This site on the bacterial endolytic peptidoglycan transglycosylase RlpA posed a problem of mixed chemistry. Built largely from loops, it set aromatic rings beside charged side chains and exposed backbone, so a binder had to cover greasy patches while satisfying the polar groups between them.

Target sequence: MVAISRKFQFLTFSIMLAGCSSMPADVGGNWIGFTESGQASHYADRYQNKKTASGDLYRHNQKTAAHKDLPFGSNVKVTNINNGKSVTVKINDRGPFVKGRIIDLSKSAFSSIGNVSTGLLDVKIEVIR

Starting antibody Fv: VH: QVQLVQSGAEVKKPGSSVKVSCKASGYLFNYYYISWVRQAPGQGLEWIGGINTYLDKTNYNAKFQGRVTITVDKSTTTAYMELSSLRSEDTAVYFCARAAIHAGHYFMDVWGQGTTVTVSS VL: DIQMTQSPSSLSASVGDRVTITCKASQSIDNYLAWYQQKPGKAPKFLIYADNKFASGVPDRFSGSGSGTDFTLTISSLQPEDFATYFCQQSYSSPDTFGQGTKLEIK

Structure prediction before any mutation:
Amino acid sequence: MVAISRKFQFLTFSIMLAGCSSMPADVGGNWIGFTESGQASHYADRYQNKKTASGDLYRHNQKTAAHKDLPFGSNVKVTNINNGKSVTVKINDRGPFVKGRIIDLSKSAFSSIGNVSTGLLDVKIEVIR
Amino acid sequence: QVQLVQSGAEVKKPGSSVKVSCKASGYLFNYYYISWVRQAPGQGLEWIGGINTYLDKTNYNAKFQGRVTITVDKSTTTAYMELSSLRSEDTAVYFCARAAIHAGHYFMDVWGQGTTVTVSS
Amino acid sequence: DIQMTQSPSSLSASVGDRVTITCKASQSIDNYLAWYQQKPGKAPKFLIYADNKFASGVPDRFSGSGSGTDFTLTISSLQPEDFATYFCQQSYSSPDTFGQGTKLEIK
Repeated sequence: MVAISRKFQFLTFSIMLAGCSSMPADVGGNWIGFTESGQASHYADRYQNKKTASGDLYRHNQKTAAHKDLPFGSNVKVTNINNGKSVTVKINDRGPFVKGRIIDLSKSAFSSIGNVSTGLLDVKIEVIR
Repeated sequence: QVQLVQSGAEVKKPGSSVKVSCKASGYLFNYYYISWVRQAPGQGLEWIGGINTYLDKTNYNAKFQGRVTITVDKSTTTAYMELSSLRSEDTAVYFCARAAIHAGHYFMDVWGQGTTVTVSS
Repeated sequence: DIQMTQSPSSLSASVGDRVTITCKASQSIDNYLAWYQQKPGKAPKFLIYADNKFASGVPDRFSGSGSGTDFTLTISSLQPEDFATYFCQQSYSSPDTFGQGTKLEIK
């Protein structure tokens, strides 16, 4: 006997086609080409192995970042405006929740485009996939 | 803007259950946690538990072990907290809150208006 | 569970005063501390996380400090809207716990 209740989830998708007003803005994941300029910081050493908002563990040696709005798994090119160096990071955390700061980079990502001792970089970000 | 709207006040008898709803709007529901906090009259704040809406994973304060169930309905962006086997000590205002995690910090940046639950015989 | 103990429990002060509220953890919580403001009949309002990272719109007169077990919230020049109850909260270890609150009253 097949459980009919499992087919209800397909109908939920059909209902969403008509409503648009309450749906999440990123339903298609169509953020490619999104750009933003602001300040980047990095994760301090104390955050190694701490759980991020996506459920991943933070690792200094992985090219990852936090952003308030971008979908987890987004690939983002981060360019240091002052020296032109870039790094690509994967979004796996939320925040930062500090005025003027648009992205927090893993230590390895930050150090690949600037000096960790400065604490902050002026950056432009672009979602590439 | 970001808003959490809770269901109305409830009066309950000891031994019964209460289920409080929390309708979220103005943000991407799956990208933030929902946390539940209560405040007894004249008392401080007590964390009940929360749910990672992205992973559908709950975490409860052991004090409420076996009596609390936190759930979400993603299609209506609504969270629920059900507390069973009510006692007079459960009389409180119950808040839902959007909880953020950043670098492992867990904090409640937007709060619902609160739901008063009164447990009396 | 990590206990959070606030001092004082209540405090009377005048507009323009400098006020310091303390929060002590029963064990090190590194910088996993947040502060909230609550006015009577209202939900708490988030102020600060990670000791000194302020929510949008928090006035410059608020400052936080501390690490490990001892933390302070300072209001450098009280305004009428600052009279409220203040709570600290740790997120170092589950369950999250709050201090008992510090009620700041007009003198």

Every structure and binding outcome described here was computed, not measured. Numbering runs sequentially along each chain, with binder residues marked heavy or light. Each variant was built on, and compared with, the best design so far, called the incumbent.

## Variant 1: light 30

Light D30W was predicted to bind far worse. Light Asp30 had formed a salt bridge with target Arg46, and with tryptophan there the complex could not be modelled confidently. A bulky, neutral indole cannot pair with a positive charge as a carboxylate does, which probably explained the loss.

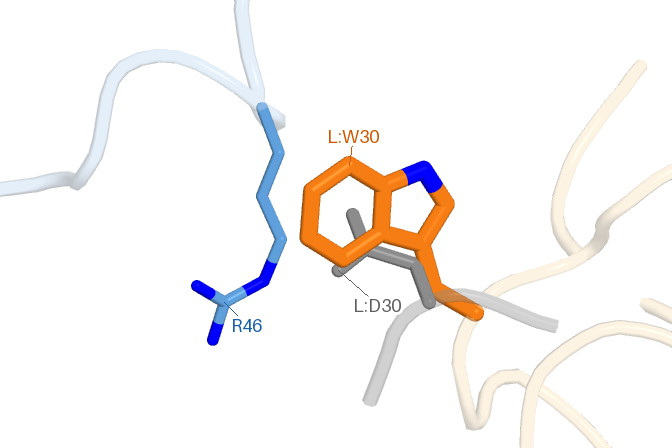
Light D30W is shown with the old side chain gray, the new one orange and target Arg46 blue. Only one of the repeated predictions is pictured each time, with dashes for its possible hydrogen bonds; the text goes by what most predictions agree on, which may be fewer bonds.

## Variant 2: heavy 33 and 101

Heavy Y33G+I101N was disfavored by the calculation. Heavy Ile101 had rested against target Ala53, which heavy Tyr33 only grazed. The variant had no reliable pose, and the effects of its two replacements could not be separated.

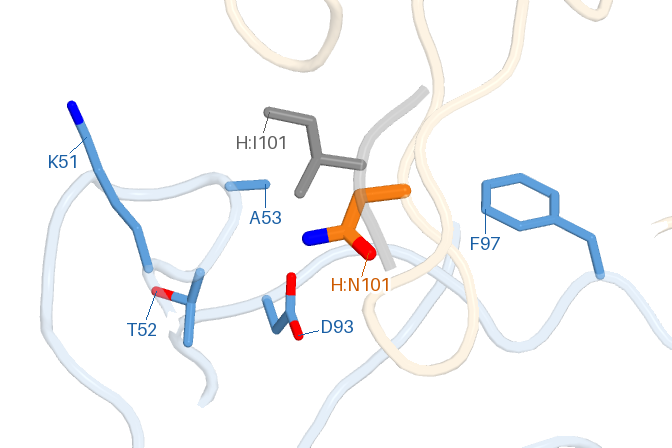
Heavy I101N is laid onto the earlier pose, near target Thr52, Ala53 and Phe97.

## Variant 3: heavy 101

Heavy I101E was expected to hurt binding. It put a carboxylate where isoleucine had met the methyl group of target Ala53. Stripping water from a charge is costly, a plausible reason here, although the new pose was too uncertain to confirm it.

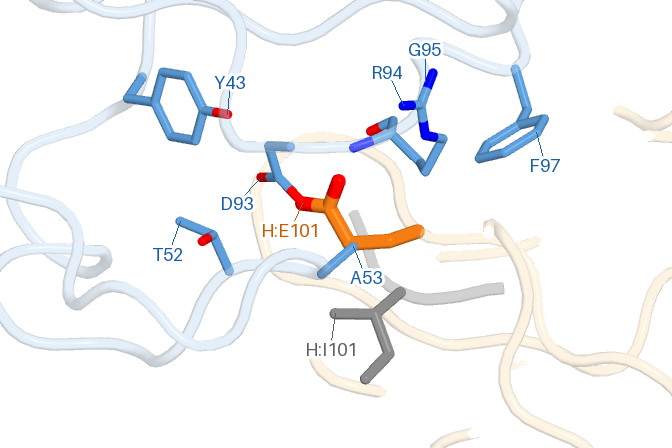
Heavy I101E is laid onto the earlier pose, near target Ala53, Asp93 and Arg94.

## Variant 4: heavy 33

Heavy Y33A was expected to be a much stronger binder and became the incumbent. The CDR-H1 tyrosine had only brushed target Ala53, and alanine made no lasting target contact, so contacts did not explain the gain. Removing the ring may have let neighboring loops settle more comfortably.

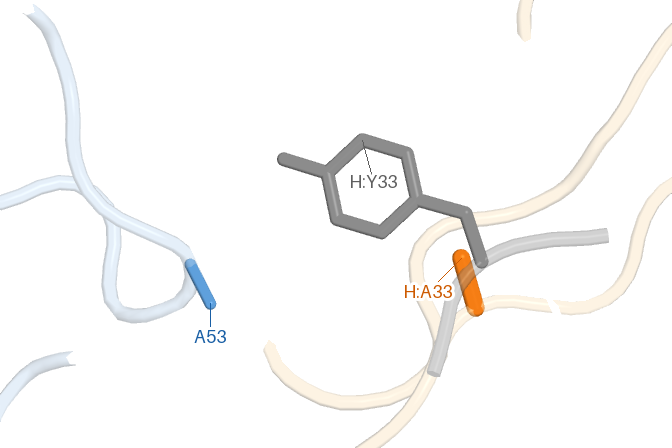
Heavy Y33A is shown with target Ala53.

## Variant 5: heavy 53

Heavy T53P was predicted to boost binding and was carried forward. Neither residue at this CDR-H2 position steadily touched the target. Proline restricts backbone rotation, so it may have acted indirectly, holding the loop in a useful shape.

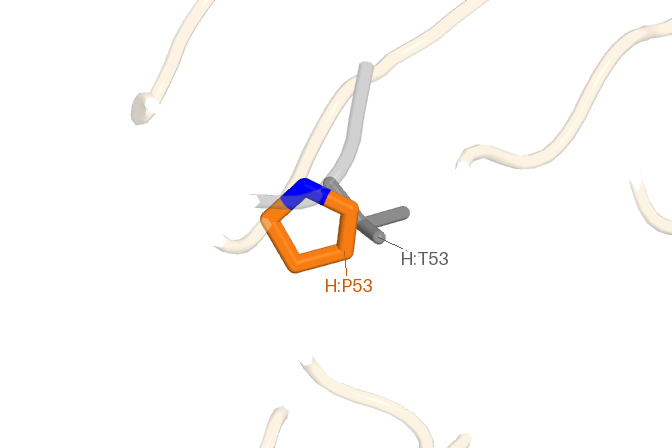
Heavy T53P is shown with no target residue close enough to draw.

## Variant 6: heavy 101 and 103

Heavy I101S+A103I was strongly disfavored by the calculation. Heavy Ser101 still touched target Ala53 but lacked the incumbent's backbone-to-backbone hydrogen bond with target Arg94. Heavy Ile103 kept alanine's packing against target Tyr43 and Tyr47 and its backbone bond to target Asp93, while light Asn31 lost contact with target Arg46. Either CDR-H3 replacement could have disturbed the fit.

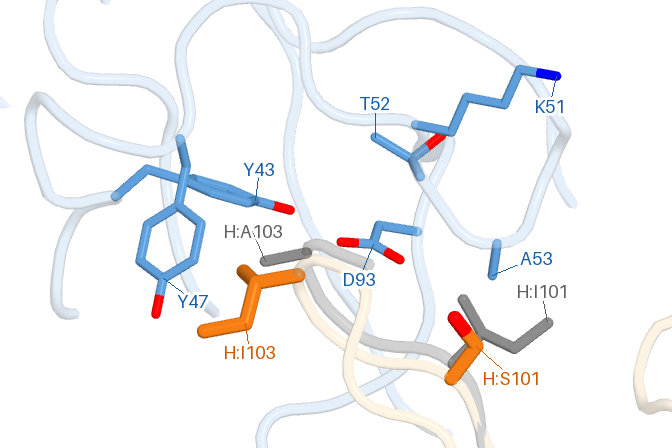
Heavy I101S+A103I is shown with target Tyr43, Tyr47, Ala53 and Asp93.

## Variant 7: heavy 101

Heavy I101P was predicted to diminish binding sharply, and it yielded no trustworthy pose. Isoleucine had both covered target Ala53 and bonded through its backbone to target Arg94. Proline lacks an amide hydrogen and constrains the chain, so it may have been incompatible with that arrangement.

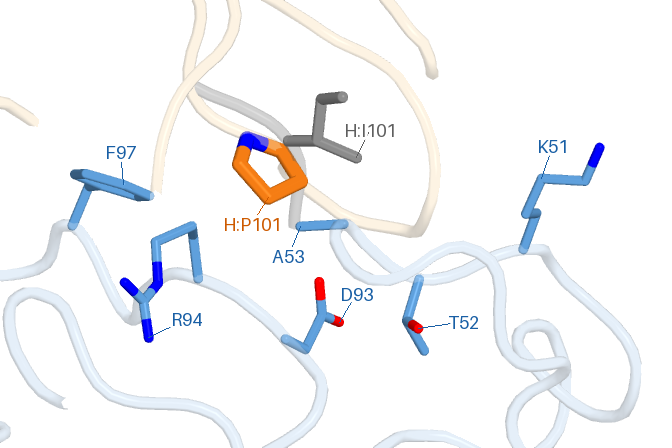
Heavy I101P is laid onto the earlier pose, near target Ala53, Asp93 and Arg94.

## Variant 8: heavy 54

Heavy Y54A was expected to be a much weaker binder. The CDR-H2 ring had lain against target Ser54 and Phe72, and alanine held neither. The pose shifted: heavy Leu28 left target Trp31 and Pro71, while heavy Tyr31 picked up target Arg94. The broad aromatic surface apparently helped anchor this side of the interface.

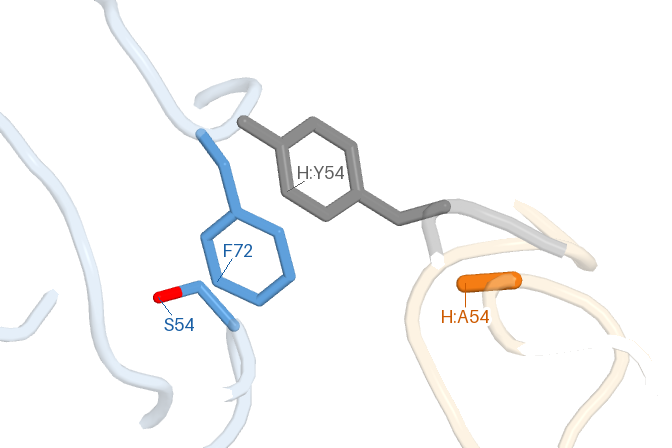
Heavy Y54A is shown with target Ser54 and Phe72.

## Variant 9: heavy 31 and light 49

Heavy Y31G + light Y49W was predicted to bind better, and both replacements were kept. Heavy Gly31 gave up tyrosine's packing against target Pro71 and Phe72 but made a backbone hydrogen bond to target Arg94. In the framework, light Trp49 still lay against target Phe97, without tyrosine's hydrogen bond to that residue's backbone.

Heavy His102 also rearranged, trading contacts with target Gly95 and Pro96 for packing against target Tyr43 and Asp104 and a hydrogen bond to the target Arg94 backbone. Heavy Leu28 lost target Trp31. Neither replacement could be credited alone.

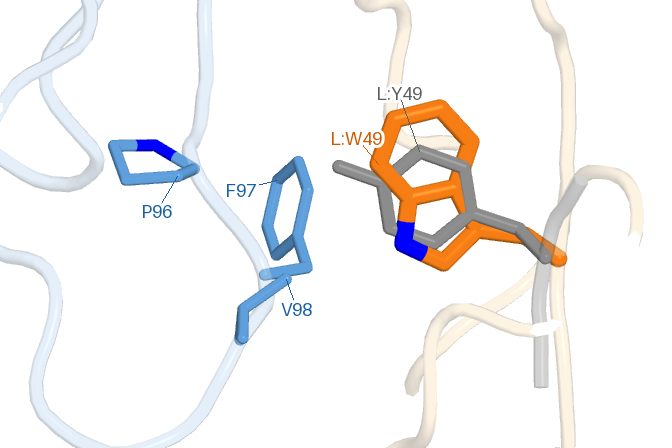
Light Y49W is shown with target Pro96, Phe97 and Val98.

## Variant 10: heavy 30 and 101

Heavy N30I+I101N was expected to be a weaker binder. Heavy position 30 only skimmed target Phe72 before and after, and heavy Asn101 preserved the contacts with target Ala53 and the target Arg94 backbone. The contacts therefore left the decline unexplained, though a polar amide may have suited this spot less than isoleucine.

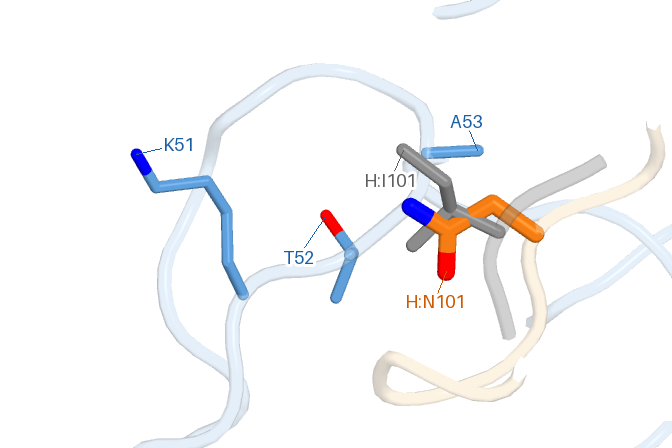
Heavy I101N is shown with target Lys51, Thr52 and Ala53.

## Variant 11: light 30

Light D30Y was expected to hurt binding badly. The salt bridge to target Arg46 disappeared, tyrosine found no stable partner, and the pose moved, with light Asn31 also losing that arginine. As with tryptophan, a ring seemed a poor substitute for a negative charge.

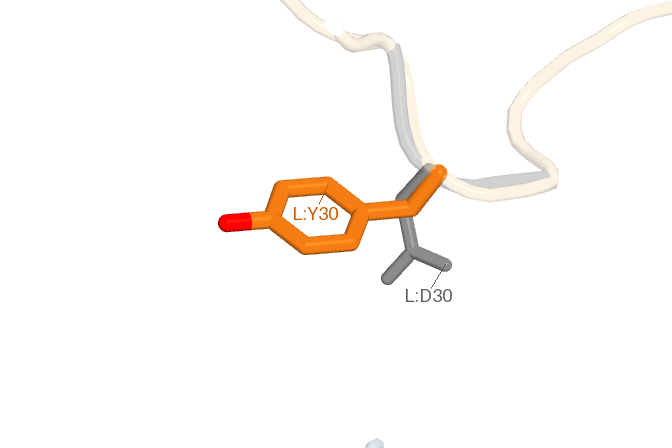
Light D30Y is shown with the old binder laid onto the new pose and no target residue close enough to draw.

## Variant 12: heavy 101

Heavy I101S was predicted to bind worse. Serine still reached target Ala53, but the backbone bond to target Arg94 was lost. So were the hydrogen bonds from heavy Gly31 to target Arg94 and from light Asn31 to target Tyr47. Isoleucine's nonpolar bulk may have helped position polar groups well beyond itself.

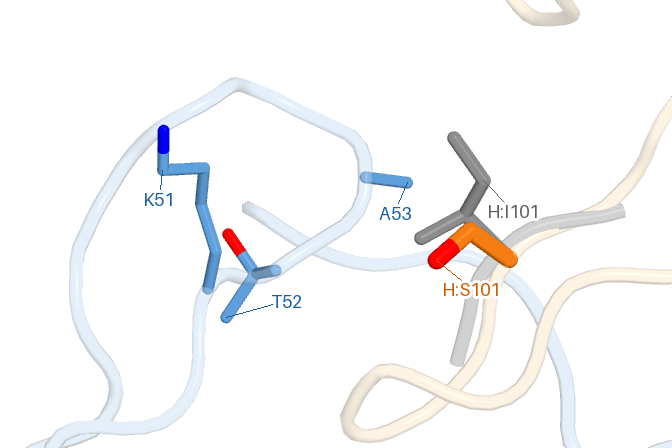
Heavy I101S is shown with target Lys51, Thr52 and Ala53.

## Variant 13: heavy 102

Heavy H102I was heavily disfavored by the calculation, leaving no dependable pose. Histidine had nestled among target Tyr43, Arg94, Phe97 and Asp104, hydrogen-bonding to that aspartate and to the arginine's backbone. An isoleucine side chain can make neither bond, and probably left those polar groups unsatisfied.

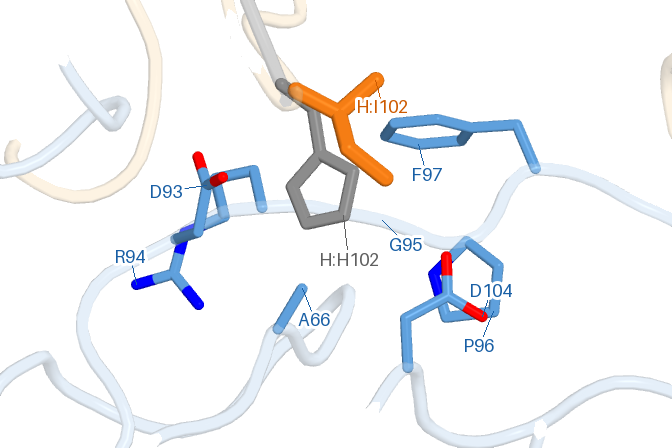
Heavy H102I is shown with target Arg94, Phe97 and Asp104.

## Variant 14: light 54

Light F54V was favored by the calculation and became the incumbent. Both CDR-L2 side chains merely grazed target Phe97 and Val98, with valine also brushing target Lys99. The clearer gains lay elsewhere: heavy Leu28 met target Val27, heavy Leu55 met target Gly55, and heavy Asn52 hydrogen-bonded to the target Ala53 backbone. The benefit was therefore probably indirect.

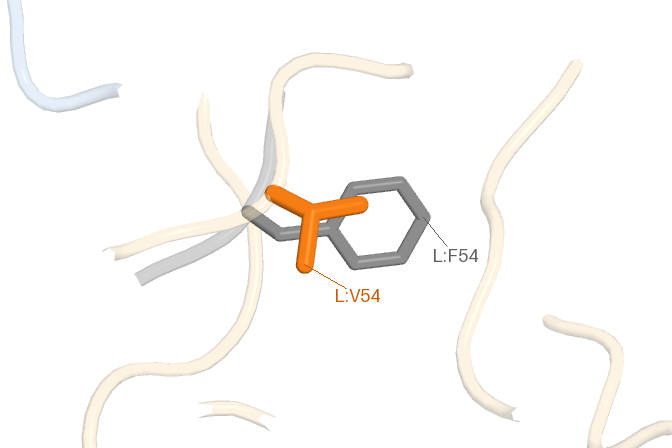
Light F54V is shown with no target residue close enough to draw.

## Variant 15: heavy 102 and light 31

Heavy H102R + light N31K was predicted to bind far worse. Heavy Arg102 formed a salt bridge with target Asp104 but lost the hydrogen bond to the target Arg94 backbone. Light Lys31 lost asparagine's bond to target Tyr47 and scarcely reached target Arg46, whose like charge may have repelled it.

The pose shifted, separating light Asp30 from target Arg46, light Tyr32 from target Tyr47, and heavy Leu28 from target Val27. A new salt bridge apparently could not offset these losses, whichever replacement caused them.

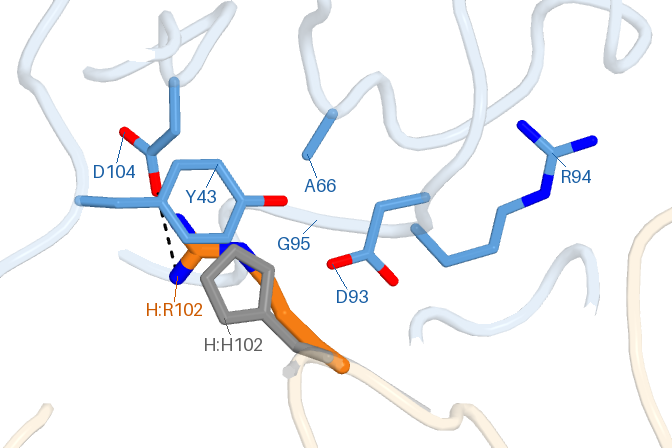
Heavy H102R is shown with target Tyr43, Arg94 and Asp104.

## Variant 16: light 30 and 55

Light D30N+A55R was predicted to diminish binding greatly. Light Asn30, similar to aspartate in size but neutral, lost the salt bridge to target Arg46, while light Arg55, like alanine, hardly touched target Phe97. Packing also vanished between light Asn31 and target Arg46, light Trp49 and target Pro96, and heavy Leu28 and target Val27. The missing charge fitted the earlier results at light position 30, though the added arginine could have contributed.

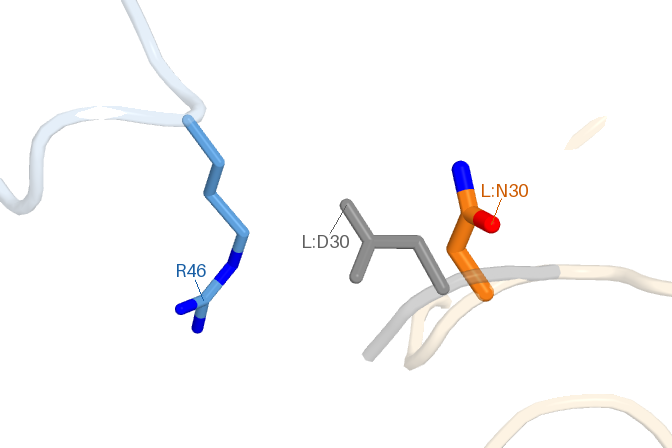
Light D30N is shown with target Arg46.

## The resulting design and its lessons

The best design was variant 14, carrying heavy Y31G+Y33A+T53P and light Y49W+F54V. It was predicted to bind far better than the start, with a confidently modelled interface.

Final sequence: VH: QVQLVQSGAEVKKPGSSVKVSCKASGYLFNGYAISWVRQAPGQGLEWIGGINPYLDKTNYNAKFQGRVTITVDKSTTTAYMELSSLRSEDTAVYFCARAAIHAGHYFMDVWGQGTTVTVSS VL: DIQMTQSPSSLSASVGDRVTITCKASQSIDNYLAWYQQKPGKAPKFLIWADNKVASGVPDRFSGSGSGTDFTLTISSLQPEDFATYFCQQSYSSPDTFGQGTKLEIK

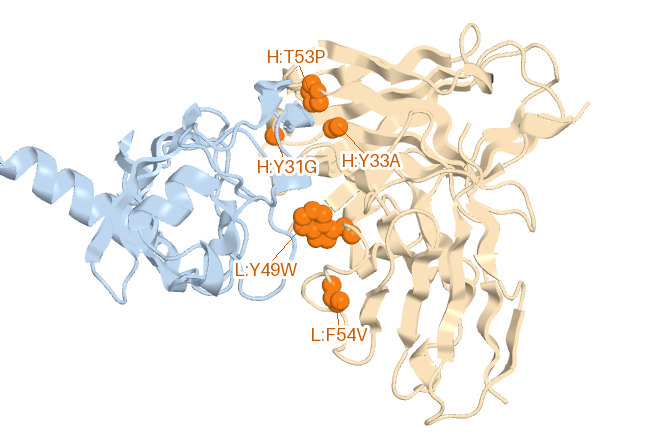
The final complex is shown with the target pale blue, the binder pale orange and side chains differing from the start as orange spheres.

The predictions favored an interface centered on CDR-H3, with nonpolar heavy Ile101 against target Ala53 and heavy His102 hydrogen-bonding to target Asp104 and the target Arg94 backbone. They also favored a negative charge at light position 30 for target Arg46, and an aromatic ring at heavy position 54 for target Phe72. Rings including heavy Phe107 and light Trp49 surrounded target Phe97, while heavy His105 and light Asn31 hydrogen-bonded to target Tyr47, though none of these was tested alone.

Where direct contact was sparse, the calculation preferred smaller side chains, alanine at heavy 33 and valine at light 54, along with proline at heavy 53. It argued against removing the charge at light 30, trimming the ring at heavy 54, giving up histidine at heavy 102, or placing a polar residue, a charge or proline at heavy 101.